# Refining a Nanobody Against a DUF2283 Protein

## The starting interface

The starting design is a 116-residue nanobody that lies across a helix and a neighboring strand of a DUF2283 domain-containing protein from Sphingobacterium. All structures and outcomes described here are computed predictions, and none comes from an experiment.

Target sequence: MPKTKSAIRVKDTEGLTHIIYLDSIVSYHERKDDKGIINGSEIELKNGKCVAVMIRLDNLIDVLARAKAGISET

Starting design: QVQLVESGGGLVRTGGSLRLSCAASGSDFSNYYFKWYRQAPGLQREWIATILDNDFSGYASSVEGRFTGSRENEETVYLYLNNLEPEDTAVYYCEVVNVDTGASYWGQGTQVTVSS

The two are predicted to dock like this:
């Protein structure tokens, strides 16, 4: 069976949808607003871009775990 | 029968270090990942770390840079607690999560107490 590419589908803080392949991710961390309140995550990609997303980090990593196992995220 | 056993908690001075362990048994855990939480008295349980494997882990900002997780094998993860502060005093819980179903199991916790 050919290996399925692992990717996630996320919306950034402006509402734009990104398809991010797991092998493109360099790092991720919690994102805070100006008041210090956690409001999502930031994903750093190999091409130097950062994607700010509304998903909190523990939920984002749950999504990454499912994608790594080959479970599509819809 | 699935069991999780946390260990390695104890009393430590501010600035000290501990290594927590979480050992799962009673199933094949190759399709599972681990999460760490803590609960201080009077507070809600707080997510602190997720460990899929050694390439994919993440940490709450409250512990990032001080705590490091690693996965020894399918059944065992560690959490290295460094530069501990009194605010880290809590019961630490391990959860193992089935990637396919989301079903999970919890340990009973291990107490970490950090004295000033």
């Amino acid at each position: 069976m050919p290996k399925t590419k692992s990717a996630i589908r996320v919306k950034d803080t402006e509402g734009l949808t990104h398809i991010i392949y797991l092998d493109s991710i360099v790092s991720y961390h919690e994102r805070k607003d100006d008041k210090g309140i956690i409001n999502g995550s930031e994903i750093e990609l190999k091409n130097g871009k950062c994607v700010a997303v509304m998903i909190r980090l523990d939920n984002l990593i749950d999504v990454l775990a499912r994608a790594k196992a080959g479970i599509s995220e819809t | 029968q699935v069991q999780l056993v946390e260990s390695g908690g104890g009393l430590v001075r501010t600035g000290g270090s501990l290594r927590l362990s979480c050992a799962a048994s009673g199933s094949d855990f190759s399709n599972y990942y681990f999460k760490w939480y803590r609960q201080a008295p009077g507070l809600q349980r707080e997510w602190i770390a997720t460990i899929l494997d050694n390439d994919f882990s993440g940490y709450a900002s409250s512990v990032e840079g001080r705590f490091t997780g690693s996965r020894e094998n399918e059944e065992t993860v560690y959490l290295y607690l460094n530069n501990l502060e009194p605010e880290d005093t809590a019961v630490y819980y391990c959860e193992v999560v089935n990637v396919d179903t989301g079903a999970s199991y919890w340990g009973q916790g291990t107490q970490v107490t950090v004295s000033s």

Residues are numbered sequentially along each chain, not by an antibody scheme. The target helix running from Leu57 to Ala69 meets all three binding loops (CDRs) and the framework. The binder lays Tyr33, Trp47, Thr50, Leu52 and Val99 along it, while its Lys35 and Asp53 form salt bridges with target Asp62 and Lys68, respectively. Binder Phe56, Ser57 and Ser61 reach the target strand at Tyr28 and Glu30.

Each candidate is made from the best design so far and compared with it. Substitutions carry forward only when the candidate scores above that design.

## The face of the target helix

The first candidate is Y33E. In CDR1, Tyr33 hydrogen-bonds to target Asp62 and rests its ring against Asp62 and Ala65. The candidate scores far below the starting design, and no reliable bound arrangement emerges for it. Glutamate removes the ring and brings a negative charge toward an aspartate, and both effects probably hurt.

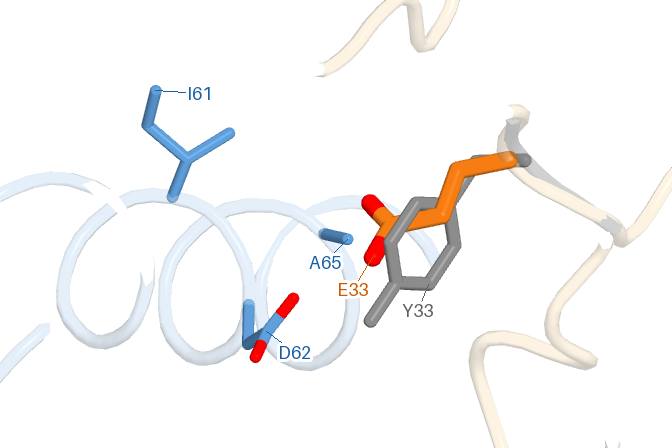
Y33E is laid onto the earlier design's pose near target Ile61, Asp62 and Ala65, with the old side chain gray, the new one orange and target residues blue. Dashes in these pictures mark polar contacts in a single prediction; some don't hold up in repeat predictions, and the text doesn't count them.

The same substitution recurs in Y33E + S57R + G58S + D100E. In CDR2, Ser57 makes a backbone hydrogen bond with target Tyr28, and Gly58 grazes target Tyr28 and Ile61. Asp100 in CDR3 just reaches target Arg66 and Ile71. This combination is expected to reduce affinity greatly. Its placement on the target is uncertain, and since Y33E alone does comparable harm, little can be learned about the other three substitutions.

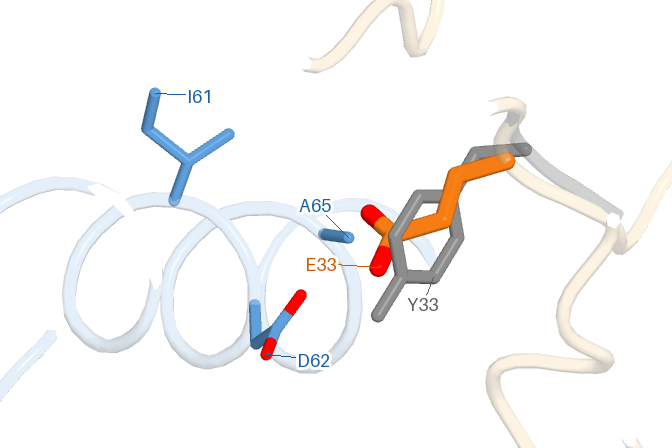
Y33E from the combined candidate is overlaid on the earlier pose beside target Ile61, Asp62 and Ala65.

Y33S keeps a hydroxyl but removes the ring that covers target Asp62 and Ala65. It scores below the starting design. Ser33 only brushes Asp62, binder Phe56 leaves target Tyr28, and Val99 shifts from target Ala69 to Ala65. Serine appears too short to supply either the hydrogen bond or the packing.

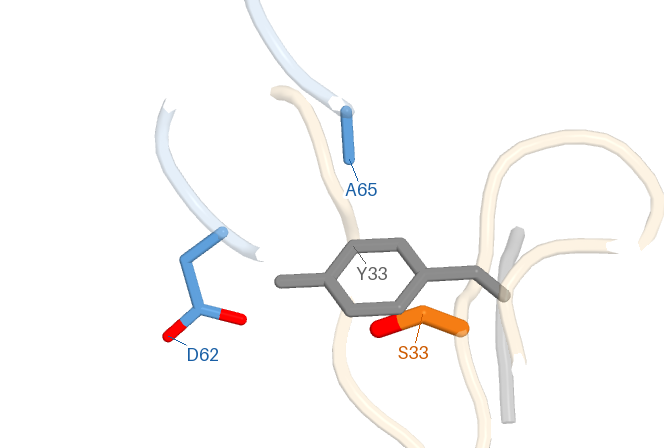
Y33S is shown with target Asp62 and Ala65.

Y33R replaces the same tyrosine with a long, positive side chain opposite target Asp62. A large reduction in affinity is expected, and the complex cannot be modelled with confidence. Opposite charge is apparently no substitute for the ring, perhaps because binder Lys35 already pairs with that aspartate.

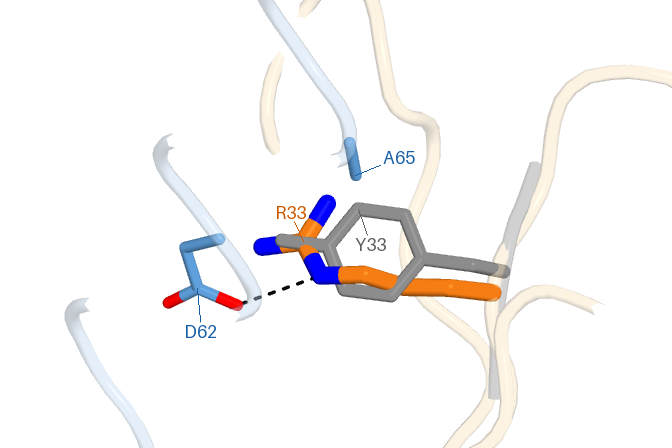
Y33R appears beside target Asp62 and Ala65.

Farther along the helix, V99Y enlarges a CDR3 residue that lies against target Arg66 and Ala69. The candidate scores below the starting design. Tyr99 contacts target Ala65 and Ala69 but gives up Arg66, and binder Phe56 loses target Lys68. The bulky ring may shift the way the nanobody sits on the helix.

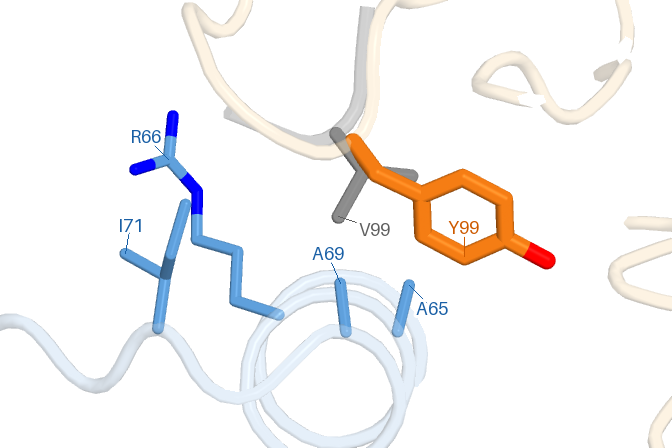
V99Y is drawn with target Ala65, Arg66, Ala69 and Ile71.

## CDR2 and the margins of the site

T50I + D53M + Y59Q + D100E alters two loops. Thr50 rests on target Ile61, and Asp53 pairs with target Lys68. Tyr59 makes only glancing contact with target Glu30 and Leu57, as Asp100 does with target Arg66 and Ile71. The result scores far below the starting design and yields no trustworthy pose. Removing the charge that pairs with Lys68 is one plausible cause, but the four effects cannot be separated.

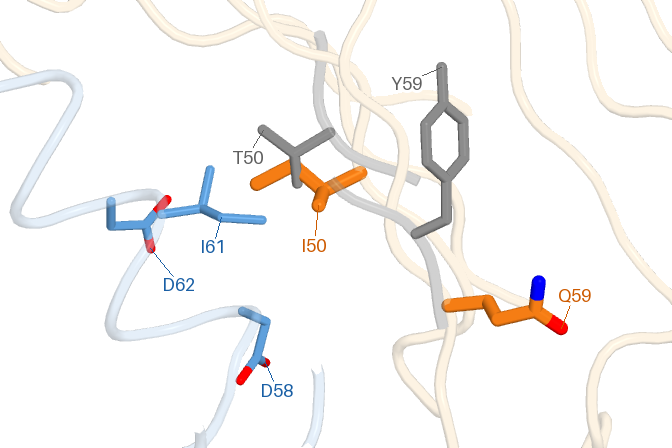
T50I and Y59Q are shown with target Asp58, Ile61 and Asp62.

Y59D changes only the CDR2 tyrosine that skims target Glu30 and Leu57. It is expected to reduce affinity sharply. Asp59 still grazes Leu57, while binder Phe56 loses its packing against target Tyr28. Such modest changes hardly explain so large an effect. The ring may support the binder's own structure, and a carboxylate near target Glu30 may add repulsion.

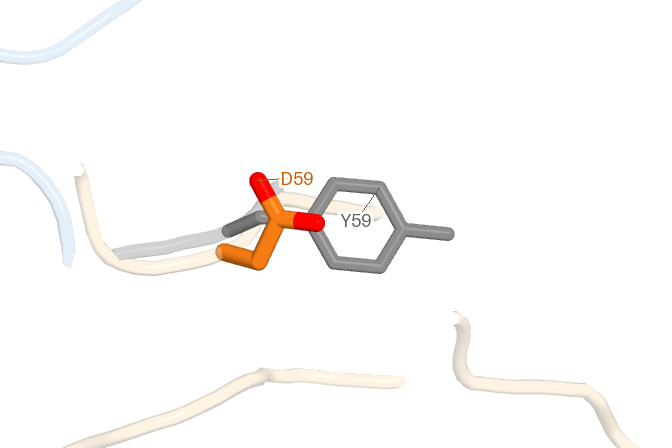
Y59D is shown with no target residue close enough to draw.

In CDR3, V99D puts an acid in place of the valine that touches target Arg66 and Ala69. This candidate scores far below the starting design, with no dependable model of the complex. Although the arginine offers a possible partner, the cost of stripping water from a carboxylate against the helix probably outweighs the attraction.

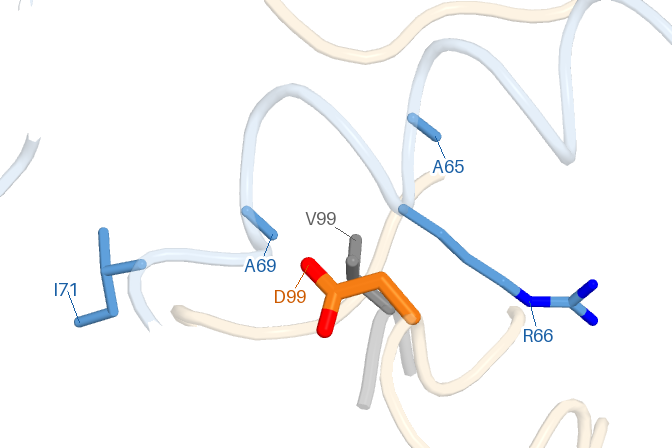
V99D appears with target Ala65, Arg66, Ala69 and Ile71.

D55R reverses the charge of a CDR2 residue that has no lasting contact with the target. The substitution is expected to enhance affinity and is carried forward. Arg55 hydrogen-bonds to the backbone of target Leu22, Asp23 and Ile25 and forms a salt bridge with Asp23. Arginine's length and hydrogen-bond donors likely let it engage a patch that aspartate cannot use.

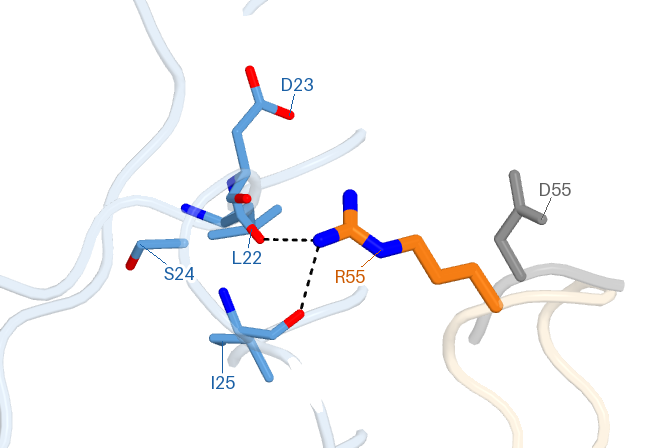
D55R is drawn beside target Leu22, Asp23, Ser24 and Ile25.

On the design that now carries Arg55, L52I moves the branch point of a CDR2 side chain that touches target Ala65. It scores above the best design so far and is kept. Ile52 reaches target Ile61, Leu64 and Ala65, and binder Val99 also gains Ala65, although Arg55 loses its bond to target Leu22. Because leucine and isoleucine are isomers, the gain probably comes from a closer match of shape to this nonpolar surface.

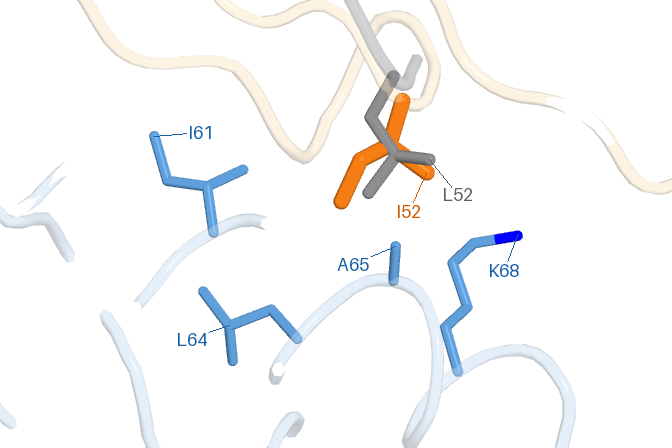
L52I is shown among target Ile61, Leu64, Ala65 and Lys68.

T50S + R55N + S57N + Y59R stays within CDR2. Thr50 contacts target Ile61, Arg55 at this stage bonds to the backbone of target Ile25, Ser57 bonds to target Tyr28, and Tyr59 lies at the fringe near target Glu30 and Leu57. The candidate scores below the best design so far. Ser50 and Asn57 preserve the old contacts, but Asn55 makes no stable one and Arg59 merely brushes Leu57. Losing the arginine at 55 or the ring at 59 could account for the decline.

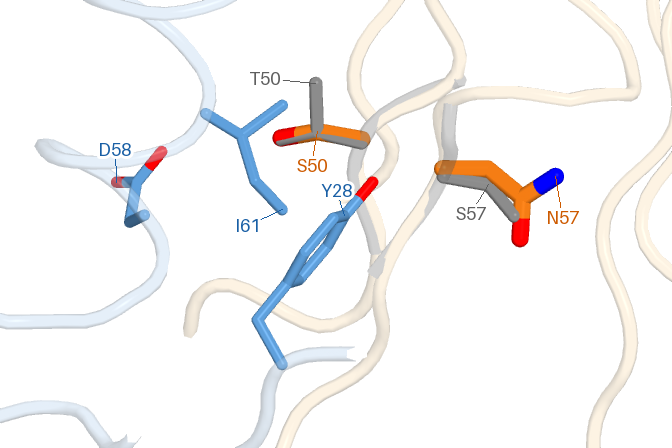
S57N and T50S are drawn with target Tyr28, Asp58 and Ile61.

D53L exchanges the salt-bridge partner of target Lys68 for a nonpolar residue of similar shape. Affinity is expected to fall steeply. Leu53 finds no steady partner, and binder Ile52 and Val99 lose target Leu64 and Ala65, respectively. A new backbone hydrogen bond between Phe56 and target Tyr28 does not compensate. The charge pair seems to help seat the surrounding residues on the helix.

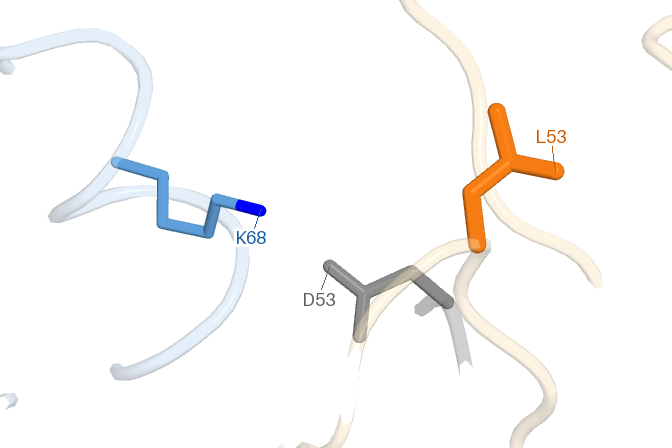
D53L appears beside target Lys68.

Y59M offers a flexible, uncharged side chain in place of the ring that lightly touches target Glu30 and Leu57. It scores below the best design so far. Met59 stays in slight contact with Leu57, and binder Asp53 packs against target Lys68, but Ile52 and Val99 again lose target Leu64 and Ala65. These distant changes suggest that position 59 acts indirectly, by shaping the binding surface.

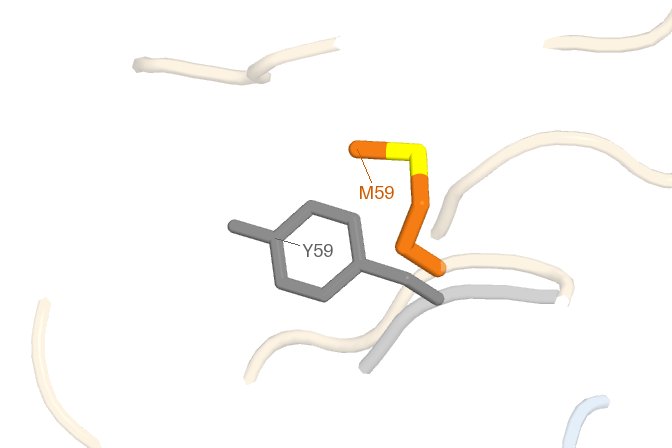
Y59M is shown without target residues, as none lies near enough.

## CDR3 and its neighbors along the helix

S57T + V99A + D100V + G102L mainly remodels CDR3. Beforehand, Ser57 bonds to target Tyr28, Val99 lies on target Ala65 and Ala69, Asp100 grazes target Ile71, and Gly102 has no persistent contact. The combination is expected to enhance affinity, and all four substitutions join Arg55 and Ile52.

Thr57 keeps the backbone bond to the strand, and Ala99 still touches target Ala65. Both Ala99 and Val100 now make backbone hydrogen bonds with target Arg66, against which Leu102 packs. Binder Arg55 regains target Leu22, while Phe56 and Ser61 lose packing against target Lys68 and Glu30. A smaller residue at 99 may let the loop close around Arg66, though no single substitution can be credited.

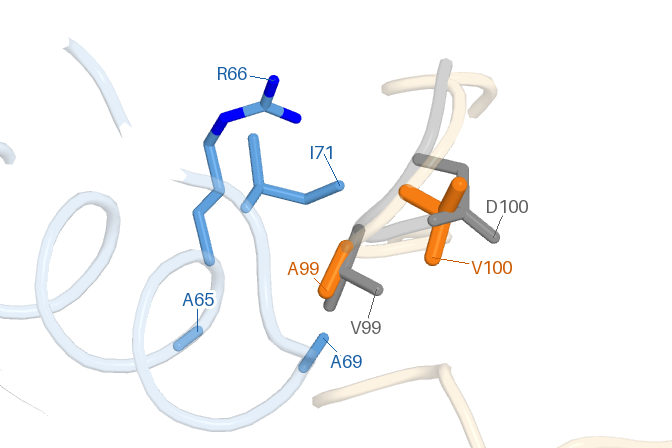
V99A and D100V are shown with target Ala65, Arg66, Ala69 and Ile71.

N31L + I52W + F56M + Y59I changes CDR1 and CDR2. Ile52 covers target Ile61, Leu64 and Ala65, and Phe56 lies against target Leu22 and Tyr28. Asn31 just reaches target Ala69, as Tyr59 does target Glu30 and Leu57. The candidate scores far below the best design so far.

Leu31 packs against target Ala69, Trp52 moves to target Ala65, Lys68 and Ala69, Met56 turns to target Leu64 and Lys68, and Ile59 remains peripheral. Binder Trp47 loses target Ile61, and Arg55 loses target Leu22. Tryptophan may be too large for the isoleucine's site, but the missing rings at 56 and 59 could also contribute.

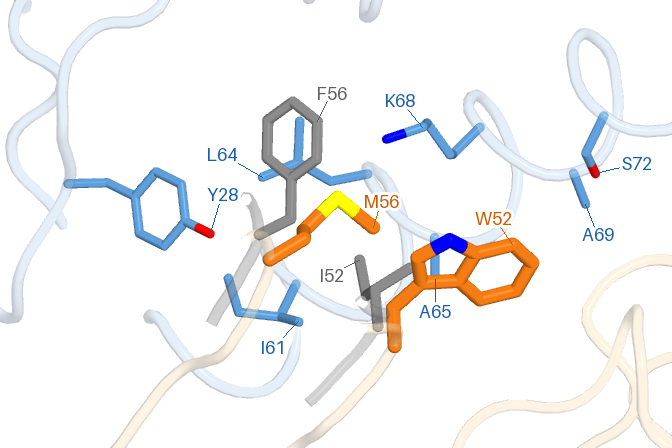
I52W and F56M appear among target Tyr28, Ile61, Leu64, Ala65, Lys68, Ala69 and Ser72.

Y59F removes just the hydroxyl from the tyrosine near target Glu30 and Leu57. It scores about level with the best design so far, so tyrosine stays. Phe59 retains only the light touch on Leu57. Since aspartate and methionine keep that same contact and fare worse, the useful feature here is probably the aromatic ring itself.

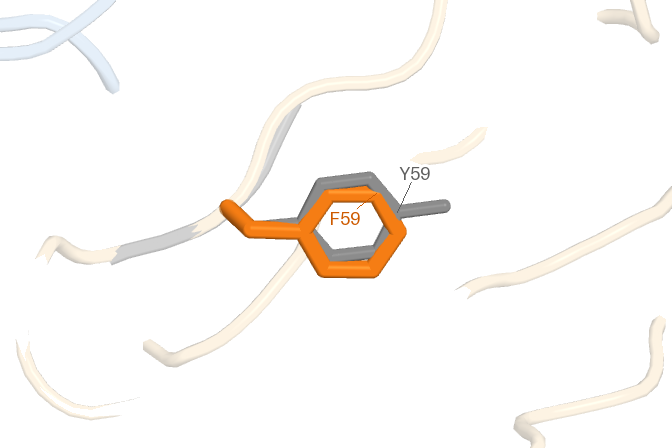
Y59F is drawn with no target residue in range.

I52Y, on its own, places a ring where isoleucine meets target Ile61, Leu64 and Ala65. It is expected to reduce affinity greatly. Tyr52 contacts target Ala65 and Lys68, leaving Ile61 and Leu64. Binder Asp53 loses its salt bridge, and both Arg55 and Phe56 lose target Leu22. Like tryptophan, tyrosine seems unable to fit the nonpolar patch, and it may disturb its neighbors by crowding toward the lysine.

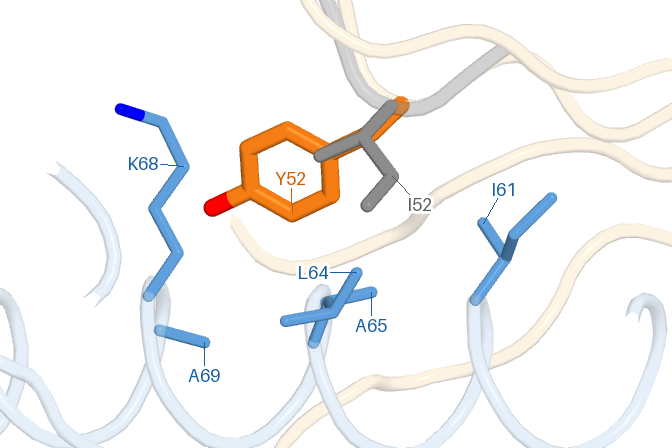
I52Y is shown with target Ile61, Leu64, Ala65, Lys68 and Ala69.

F56Y + T57H + A99T + V100A involves both strand and helix. Phe56 contacts target Leu22 and Tyr28, and Thr57 bonds to the latter. Ala99 touches target Ala65 and, like Val100, makes a backbone bond with target Arg66. This candidate scores below the best design so far.

Tyr56 hydrogen-bonds to the backbone of target Leu22 as Arg55 loses that bond, and it trades packing on target Tyr28 for Lys68. His57 and Thr99 keep their backbone bonds, and Thr99 adds packing against target Arg66, but Ala100 only skims Arg66 and Ile71. The losses at 56 and 100 may outweigh the new contacts.

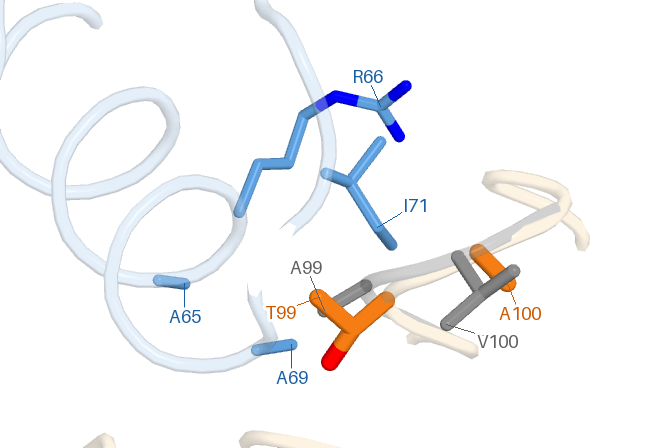
A99T and V100A appear beside target Ala65, Arg66, Ala69 and Ile71.

F56L + G58A + A99V + V100N replaces the ring on target Leu22 and Tyr28, the glycine that grazes target Tyr28 and Ile61, and both residues bonded to target Arg66. A large reduction in affinity is expected.

Leu56 contacts target Tyr28 and Lys68, and Ala58 presses on target Tyr28, Leu57 and Ile61. Val99 keeps its backbone bond and touches target Ala69, whereas Asn100 loses its bond. Binder Trp47, Ile52 and Arg55 lose target Ile61, Leu64 and Leu22, respectively. The added methyl at 58 may wedge the surfaces apart, although this candidate does not isolate it.

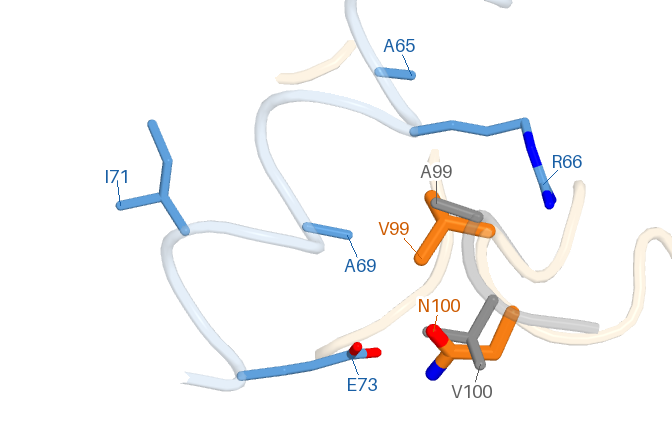
A99V and V100N are drawn with target Ala65, Arg66, Ala69, Ile71 and Glu73.

## The whole interface

The best design overall carries L52I + D55R + S57T + V99A + D100V + G102L. It scores far above the starting design, and its interface is predicted with confidence.

Final design: QVQLVESGGGLVRTGGSLRLSCAASGSDFSNYYFKWYRQAPGLQREWIATIIDNRFTGYASSVEGRFTGSRENEETVYLYLNNLEPEDTAVYYCEVVNAVTLASYWGQGTQVTVSS

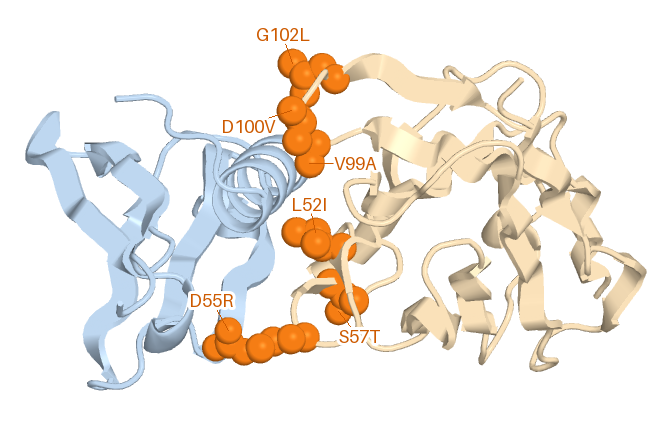
The final complex is shown with the target pale blue, the binder pale orange and the side chains that differ from the start as orange spheres.

Along the helix, the predictions favor closely fitted packing flanked by charge pairs. Binder Tyr33 and Lys35 hold target Asp62, Trp47 and Thr50 cover target Ile61, and Asp53 pairs with target Lys68. Position 52 suits a compact, branched, nonpolar side chain, with isoleucine preferred to leucine. In CDR3, a small residue at 99 and nonpolar residues at 100 and 102 are favored as a group around target Arg66.

Beside the helix, the predictions favor arginine at 55 to reach the backbone of target Leu22 and Ile25, and an aromatic ring at 59 despite its slight contact. Binder Ser61 holds target Glu30, and the backbone bond from position 57 to target Tyr28 survives several side chains. Phe56 and Gly58 seem worth keeping, though they are changed only in combinations. The substitutions to avoid are those that remove the ring at 33 or 59, remove the acid at 53, put a large aromatic residue at 52 or 99, or press an acid against the helix at 33 or 99.